Met78 sits at the heart of a largely helical site on the target, a MmcQ/YjbR family DNA-binding protein. With Met82 it forms a hydrophobic strip bordered by acidic Asp74, Asp81 and Glu85 and basic Lys75 and Lys77. Ile40 and Leu41 offer a second nonpolar patch.

Target sequence: MFRHCNNRKWFALIMDVPKNKLGLQGEEMLKVVDFKCDPILIGTLREEPGFFPAYHMSKDSWITVALDGSVSDDKTKMLLDMSYEATIPKTCKKRY

The binder is a nanobody, starting from: EVQLVESGGGLVQAGGSLRLSCVASGITISGSATAWYRQPPGNERDWVATIGGDRTMYADSVKGRFTVSRDNAKNTLYLQMNSLEPEDTATYYCWDNRNKIWGQGTLVTVSS

Predicted starting complex, target first:
Amino acid sequence: MFRHCNNRKWFALIMDVPKNKLGLQGEEMLKVVDFKCDPILIGTLREEPGFFPAYHMSKDSWITVALDGSVSDDKTKMLLDMSYEATIPKTCKKRY
Amino acid sequence: EVQLVESGGGLVQAGGSLRLSCVASGITISGSATAWYRQPPGNERDWVATIGGDRTMYADSVKGRFTVSRDNAKNTLYLQMNSLEPEDTATYYCWDNRNKIWGQGTLVTVSS
């Protein structure tokens, strides 16, 4: 049986954020998710609709993604998987 | 030893096509998101395209012209580049998200 090392790193955070805190008009709450993401990719993505500089997390390694349909499910799922991959310890020992 | 090695770069005229390859050794690319980035001369590295599972993402500047794919049996990532423009001139790097490794790069020069 293989086990991952005990690692408490976050890879996704879901929250409700007022639109004006994301640079949008209004105070309506918007459901978003934060993913850990490569800094170069962040730089490109945050210029696209539905992506924002990370809220509540480090802007250097996290990106905020709207869950209102402006970002496709395929993109959201890919970013989730990439965040999960990026937070798995590389040196996790296998037990034999 | 873990390595990513790009190839297929060269000089091409505007409107032309090139296919880049990135061969992985010491890791299996099918279990990871893998990507192409590029660094134009004198500029910062920019994201181009990512493939993970059956999903792909593209930078707006290359959508419709570039196609990322991979052959898991050959452990190889590809970038098909069509309708090339002088602005596509850059060193192209492959990247593996899981292991956080870069290749050494392959130069693409698009002449007008």

Numbering runs sequentially along each chain, without an antibody scheme. All structures and binding outcomes here are predictions, with no experimental affinity measurements behind them.

Initially, the binder's Ala33, Thr50, Arg55, Met57 and Asn97 cover the methionine strip, while its framework residues Tyr37, Arg45, Trp47 and Trp102 cover the second patch. Each variant is built from and compared with the current lead, the best design so far.

## Variant 1

S32D in CDR1 with G52P in CDR2 is predicted to be very harmful. The original residues only graze the target's Glu85 and Met78, and the variant has no reliable pose. Charge repulsion or a constrained loop could be responsible.

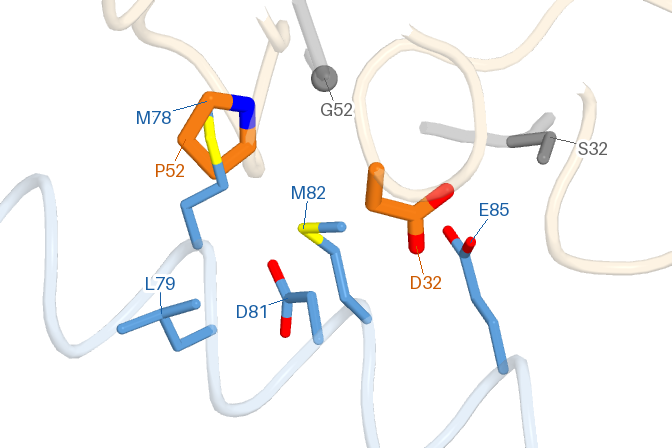
S32D and G52P near Met78 and Glu85, with old side chains gray, new ones orange and target residues blue. The close-ups each come from a single predicted structure, whose polar contacts are dashed; the text counts only contacts that most of the models share.

## Variant 2

G52K is predicted to improve binding and becomes the current lead. Where glycine hardly reaches the target, lysine lies against its Met78 and forms a salt bridge with Asp81. A hydrocarbon stem with a positive tip seems suited to this boundary between nonpolar and acidic surfaces, although contacts also shift elsewhere.

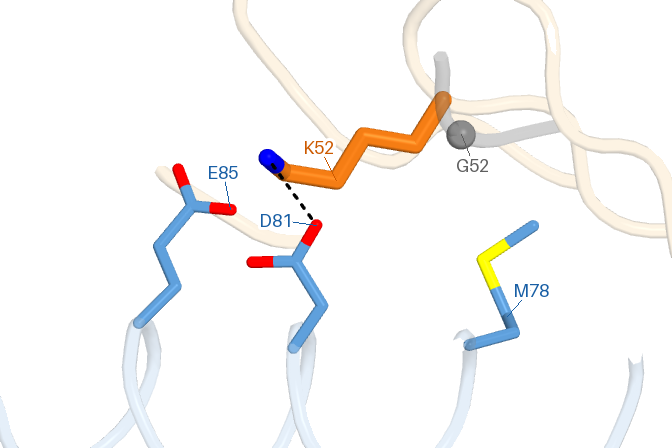
G52K beside target Met78, Asp81 and Glu85.

## Variant 3

With T28N and K52L, predicted affinity is lower. Binder position 28 makes no lasting contact either way. Leucine keeps the packing against target Met78 and Asp81 but cannot form the salt bridge, suggesting that packing is only part of lysine's contribution.

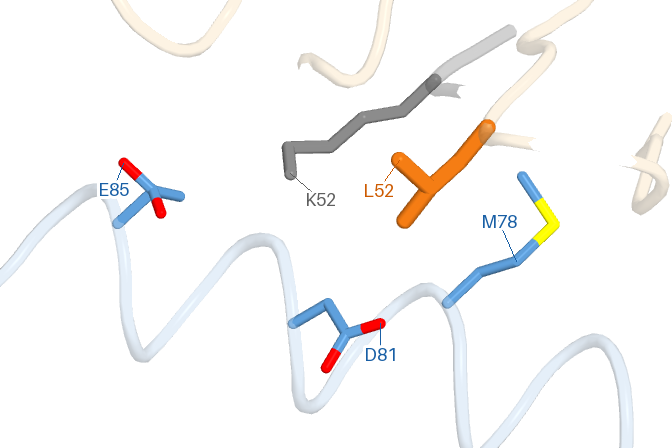
K52L beside target Met78, Asp81 and Glu85.

## Variant 4

K100E in CDR3 is predicted to impair binding severely. In the current lead, Lys100 pairs with target Asp38, whereas glutamate finds no steady partner. Losing that salt bridge without a substitute probably explains the cost.

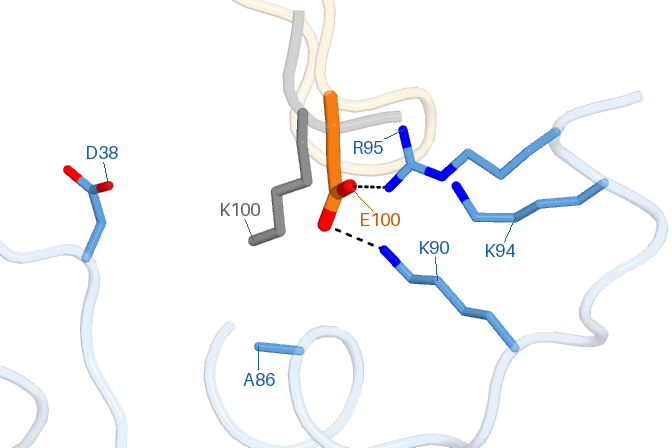
K100E with target Asp38, Ala86 and Lys90.

## Variant 5

Combining S32K, T50R and R55K gives much lower predicted affinity, and no dependable pose. The binder's Thr50 rests on both target methionines, a spot that may not accommodate a long, charged arginine. Its Arg55 contacts with target Lys77, Met78 and Asp81 are also at stake, so the cause is unresolved.

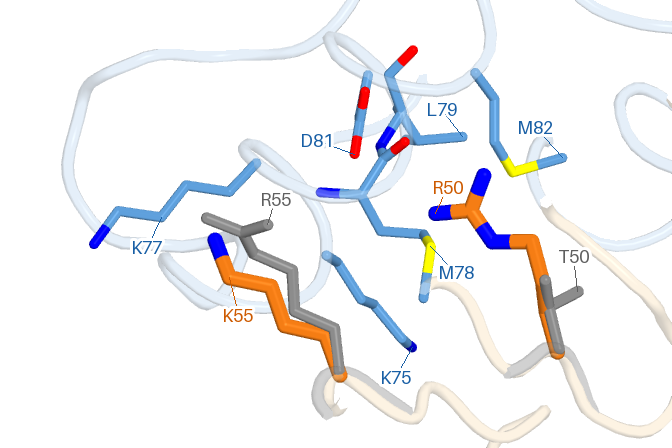
T50R and R55K near target Lys77, Met78, Asp81 and Met82.

## Variant 6

T50I with W95A is predicted to be harmless but brings no gain, so neither is kept. Isoleucine covers target Met78 and Met82 as threonine does, and alanine gives up only a glancing contact with target Asp38. Binder position 50 apparently accepts either compact, branched side chain.

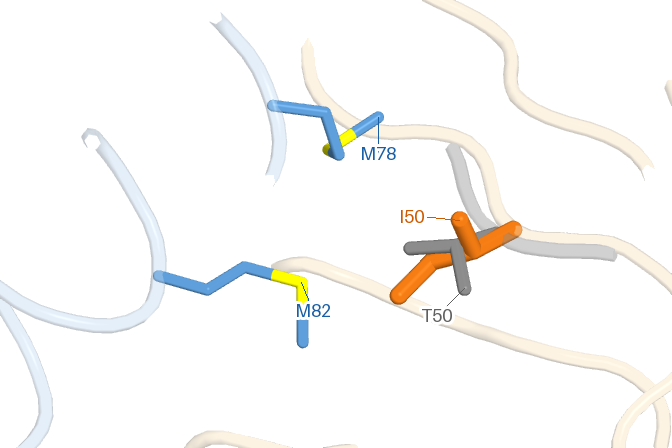
T50I beside target Met78 and Met82.

## Variant 7

K52Q is predicted to be harmful. Glutamine still touches target Asp81 but loses both the salt bridge and the contact with Met78. Other contacts rearrange too, but this single replacement supports the idea that lysine's reach and charge are useful here.

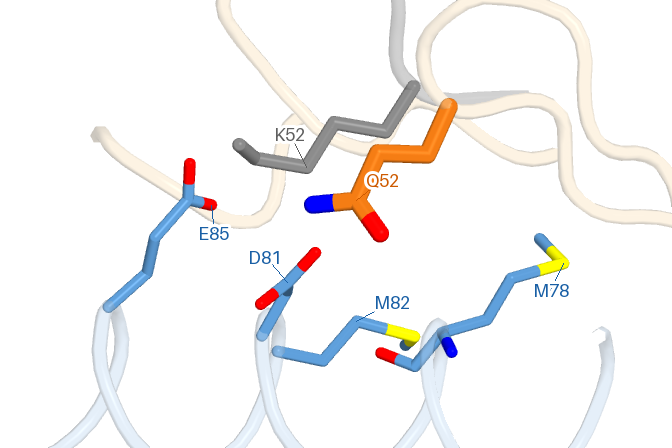
K52Q near target Met78 and Asp81.

## Variant 8

I51M and Y58V together are predicted to be helpful, and both enter the current lead. Binder residue 51 still only brushes target Met78, and residue 58 keeps its backbone hydrogen bond to target Lys75. These contacts do not explain the gain, which may be indirect: the binder's Met57 now reaches target Leu41.

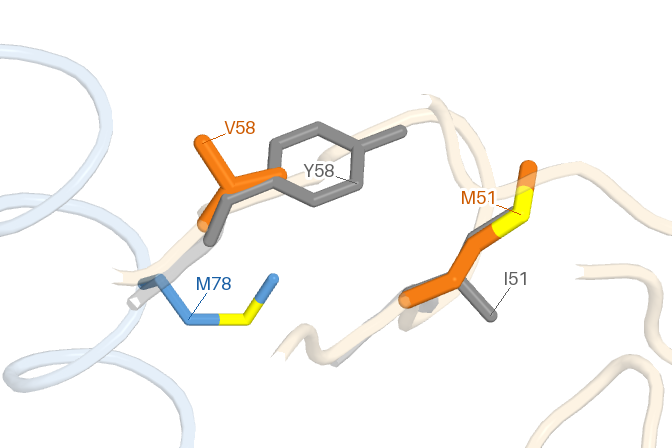
I51M and Y58V with target Met78.

## Variant 9

R55Y with V58Y is predicted to impair binding greatly, leaving no trustworthy pose. Tyr58 is compatible with earlier leads, so suspicion falls on position 55. Flexible arginine lies along target Lys77 and Met78, where a rigid ring may fit poorly.

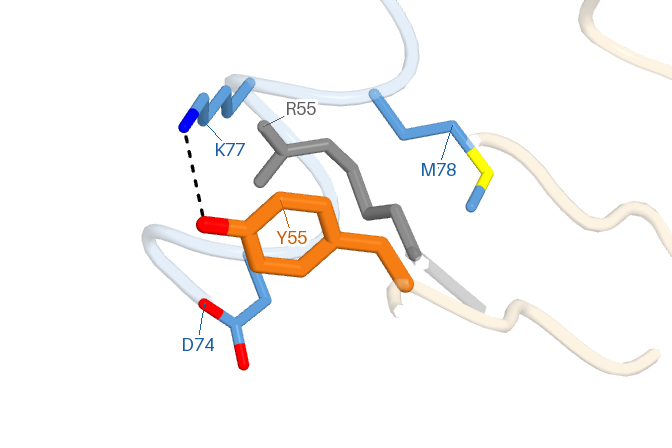
R55Y near target Asp74, Lys77 and Met78.

## Variant 10

With N97Q and K100E, predicted affinity is higher, and this becomes the current lead. Asn97 has only marginal contacts in the preceding lead, but the longer Gln97 hydrogen-bonds to the target's Met82 backbone and nestles against Met82 and Glu85. Binder residue 100 switches its salt bridge from target Asp38 to Lys90.

Since K100E alone is predicted to be very harmful in an earlier lead, glutamine plausibly drives the gain, though it is not tested alone. Meanwhile, the binder's Arg55 gains a salt bridge to target Asp74, while its Lys52 loses the one to Asp81.

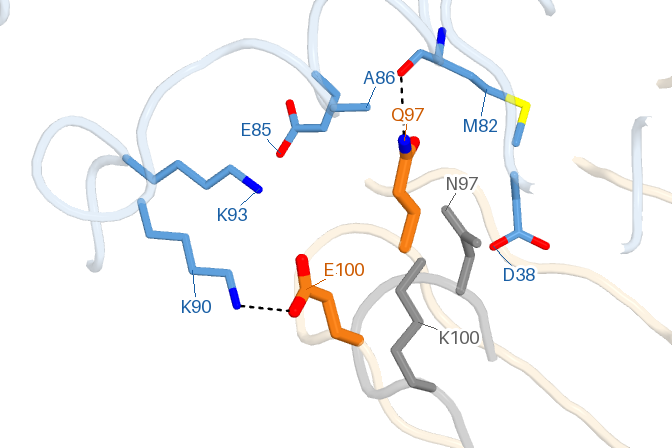
N97Q and K100E with target Asp38, Met82, Glu85 and Lys90.

## Variant 11

R55Y plus Q97L is predicted to be very harmful, and the binder cannot be placed reliably. Tyrosine lacks the charge that pairs with target Asp74, and leucine lacks an amide to bond with the target's Met82 backbone. Either loss could matter.

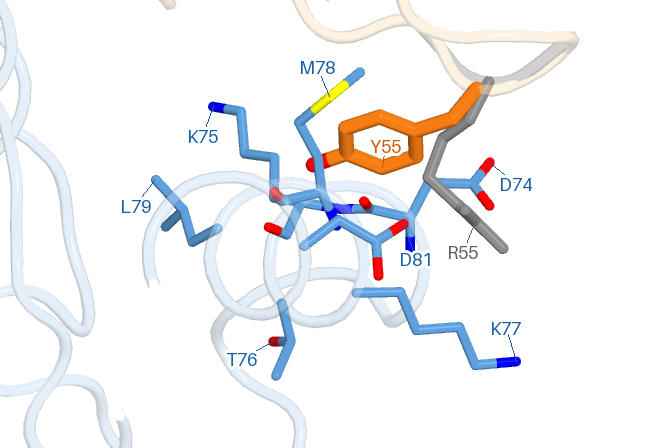
R55Y with target Asp74, Lys77 and Met78.

## Variant 12

Predicted affinity is far lower with A33Y and R55K. Ala33 touches only target Met82, while tyrosine spreads across Met78, Asp81, Met82 and Glu85, adding hydrogen bonds. Lys55 preserves the salt bridge to target Asp74 but packs less widely than arginine. The binder's Thr50 and Lys52 both lose contact with Met78, so the bulky ring may gain its contacts at its neighbors' expense.

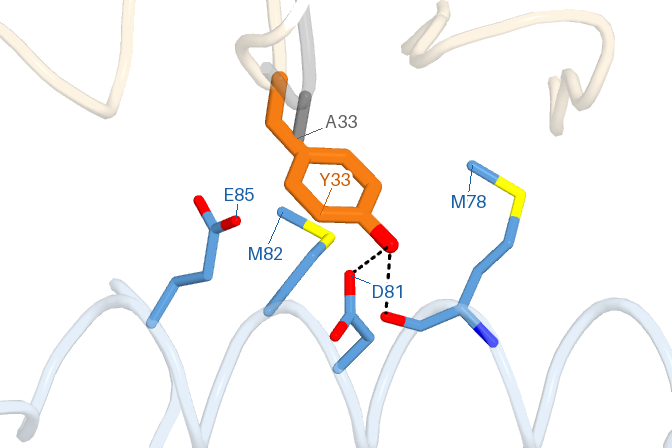
A33Y beside target Met78, Asp81, Met82 and Glu85.

## Variant 13

V58L leaves predicted affinity about unchanged and is not retained. The hydrogen bond to target Lys75 persists, as makes sense for a bond made through the binder's backbone.

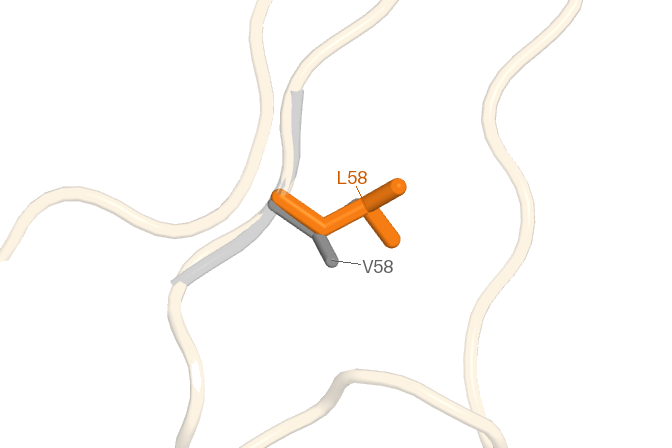
The V58L replacement on the binder.

## Variant 14

Together, K52F, V58Y and E100D are predicted to impair binding sharply. No convincing pose emerges. Phenylalanine may sit badly beside target Asp81, or the shorter aspartate may fall short of target Lys90, but the effects cannot be separated.

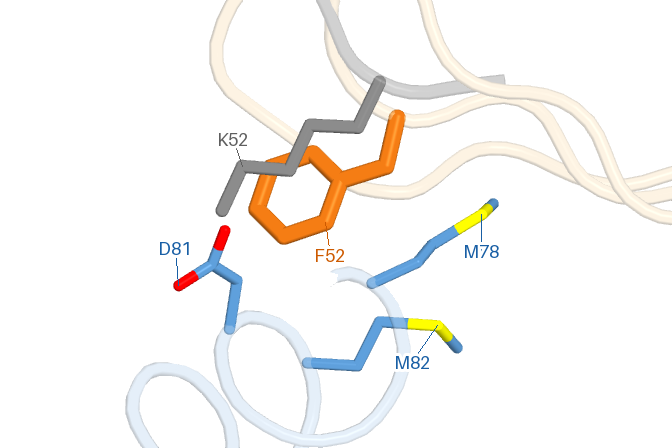
K52F near target Met78, Asp81 and Met82.

## Variant 15

T50I with M57E is predicted to be very harmful, with no reliable pose. The binder's Met57 lies among target Leu41, Lys75, Met78 and Leu79. Because T50I is tolerated in variant 6, the likelier problem is burying a negative charge in these mostly hydrophobic surroundings.

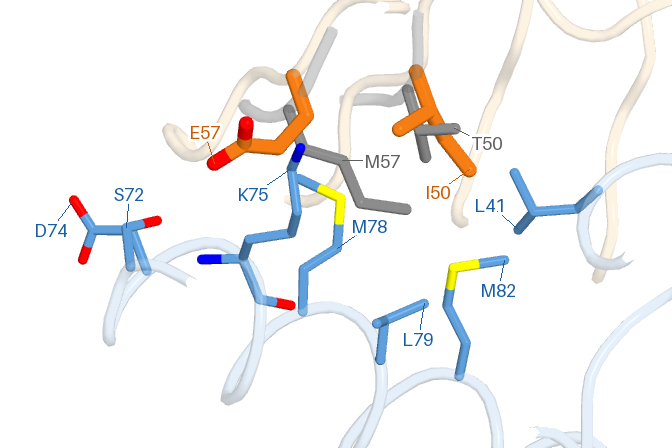
M57E and T50I near target Leu41, Lys75, Met78, Leu79 and Met82.

## Variant 16

K52R and R98F make predicted affinity much lower. Arg52 only skims target Met78 and Asp81, suggesting that positive charge alone cannot stand in for lysine's fit. Phe98 touches target Glu85 and Lys93 but forfeits Arg98's salt bridge to Glu85. Both replacements may contribute.

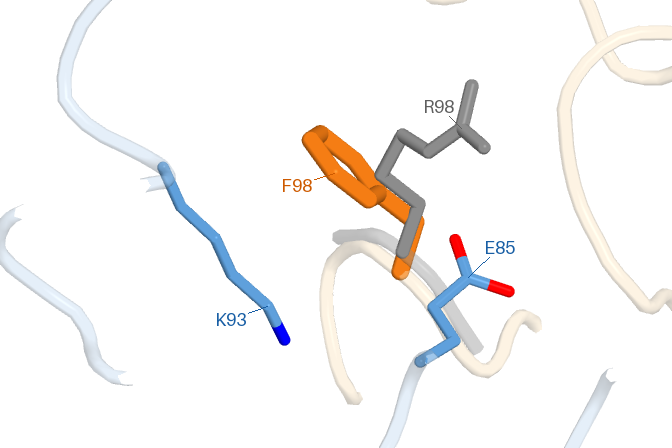
R98F beside target Glu85 and Lys93.

## Variant 17

M57I, V58Y and E100Q are predicted to improve binding, and all three pass into the current lead. Ile57 keeps target Lys75 and Met78, trading Leu41 and Leu79 for Asp74. Tyr58 retains the backbone hydrogen bond, Gln100 gives up the salt bridge to target Lys90, and the binder's Trp95 settles against target Asp38. Better packing may outweigh the lost charge pair, but no single replacement can be credited.

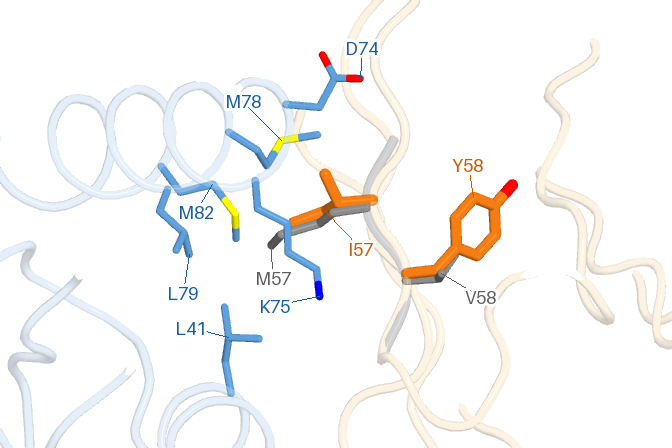
M57I and V58Y near target Leu41, Asp74, Lys75 and Met78.

## Variant 18

The combination of K52T, I57S and R98E is predicted to be very harmful and yields no credible pose. Shorter side chains at binder positions 52 and 57 would likely uncover target Met78 and break the salt bridge to Asp81, which the current lead has regained. Glu98 could also repel target Glu85.

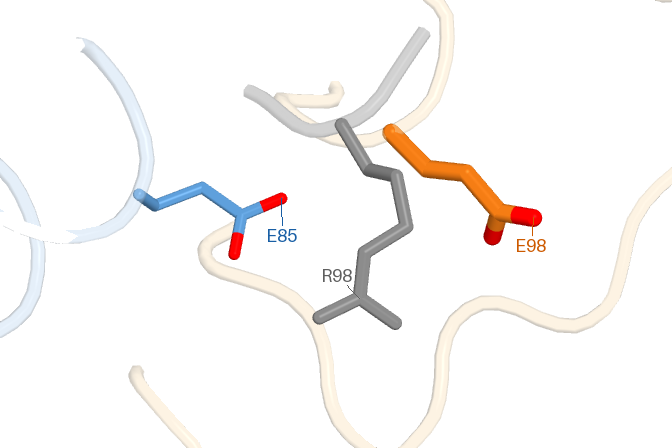
R98E beside target Glu85.

## Variant 19

With R55Y and T56W, predicted affinity is far lower and the pose is uncertain. The binder's Thr56 scarcely meets target Met78, so its contacts say little about tryptophan. Every variant containing R55Y fares badly, which points to Arg55's packing and its pairing with target Asp74, although that replacement never occurs alone.

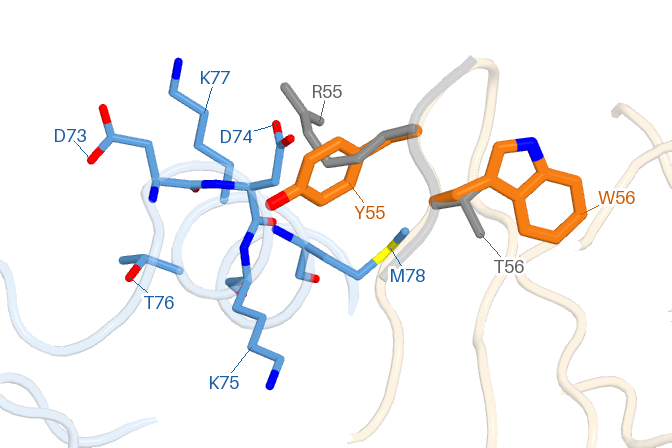
R55Y and T56W near target Asp74, Lys77 and Met78.

## What this target wants

Variant 17 is the best design overall, with much higher predicted affinity than the start. Its net replacements are I51M, G52K, M57I, N97Q and K100Q.

Final sequence: EVQLVESGGGLVQAGGSLRLSCVASGITISGSATAWYRQPPGNERDWVATMKGDRTIYADSVKGRFTVSRDNAKNTLYLQMNSLEPEDTATYYCWDQRNQIWGQGTLVTVSS

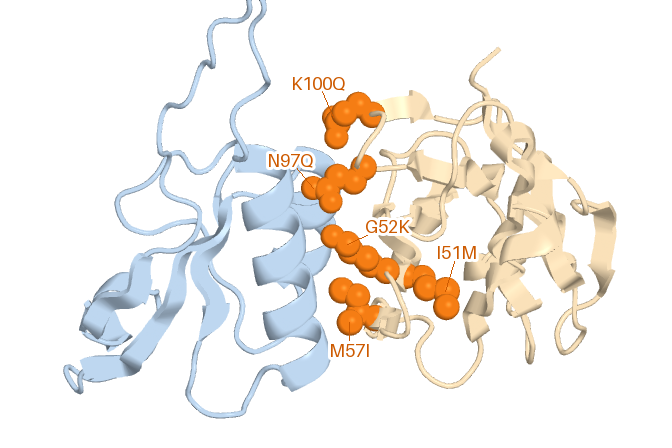
The final complex, with the target pale blue, the binder pale orange and side chains that differ from the start as orange spheres.

The predictions favor covering the target's Met78 and Met82 with compact, uncharged binder residues: Ala33, threonine or isoleucine at 50, and Ile57. Around them, they favor long side chains that reach polar partners. The binder's Lys52, Arg55 and Arg98 pair with target Asp81, Asp74 and Glu85, respectively, and its Gln97 bonds to the Met82 backbone.

Framework Tyr37, Arg45, Trp47 and Trp102 cover the patch around target Ile40, though no variant tests them. Binder position 58 works through its backbone and accepts several side chains, while the preference at 100 appears to depend on the accompanying replacements.

With the caution that most evidence comes from combined replacements, the predictions disfavor charge at binder positions 50 and 57, aromatic rings at 33, 52 and 55, and removal of the positive side chains facing the helix's acidic edge.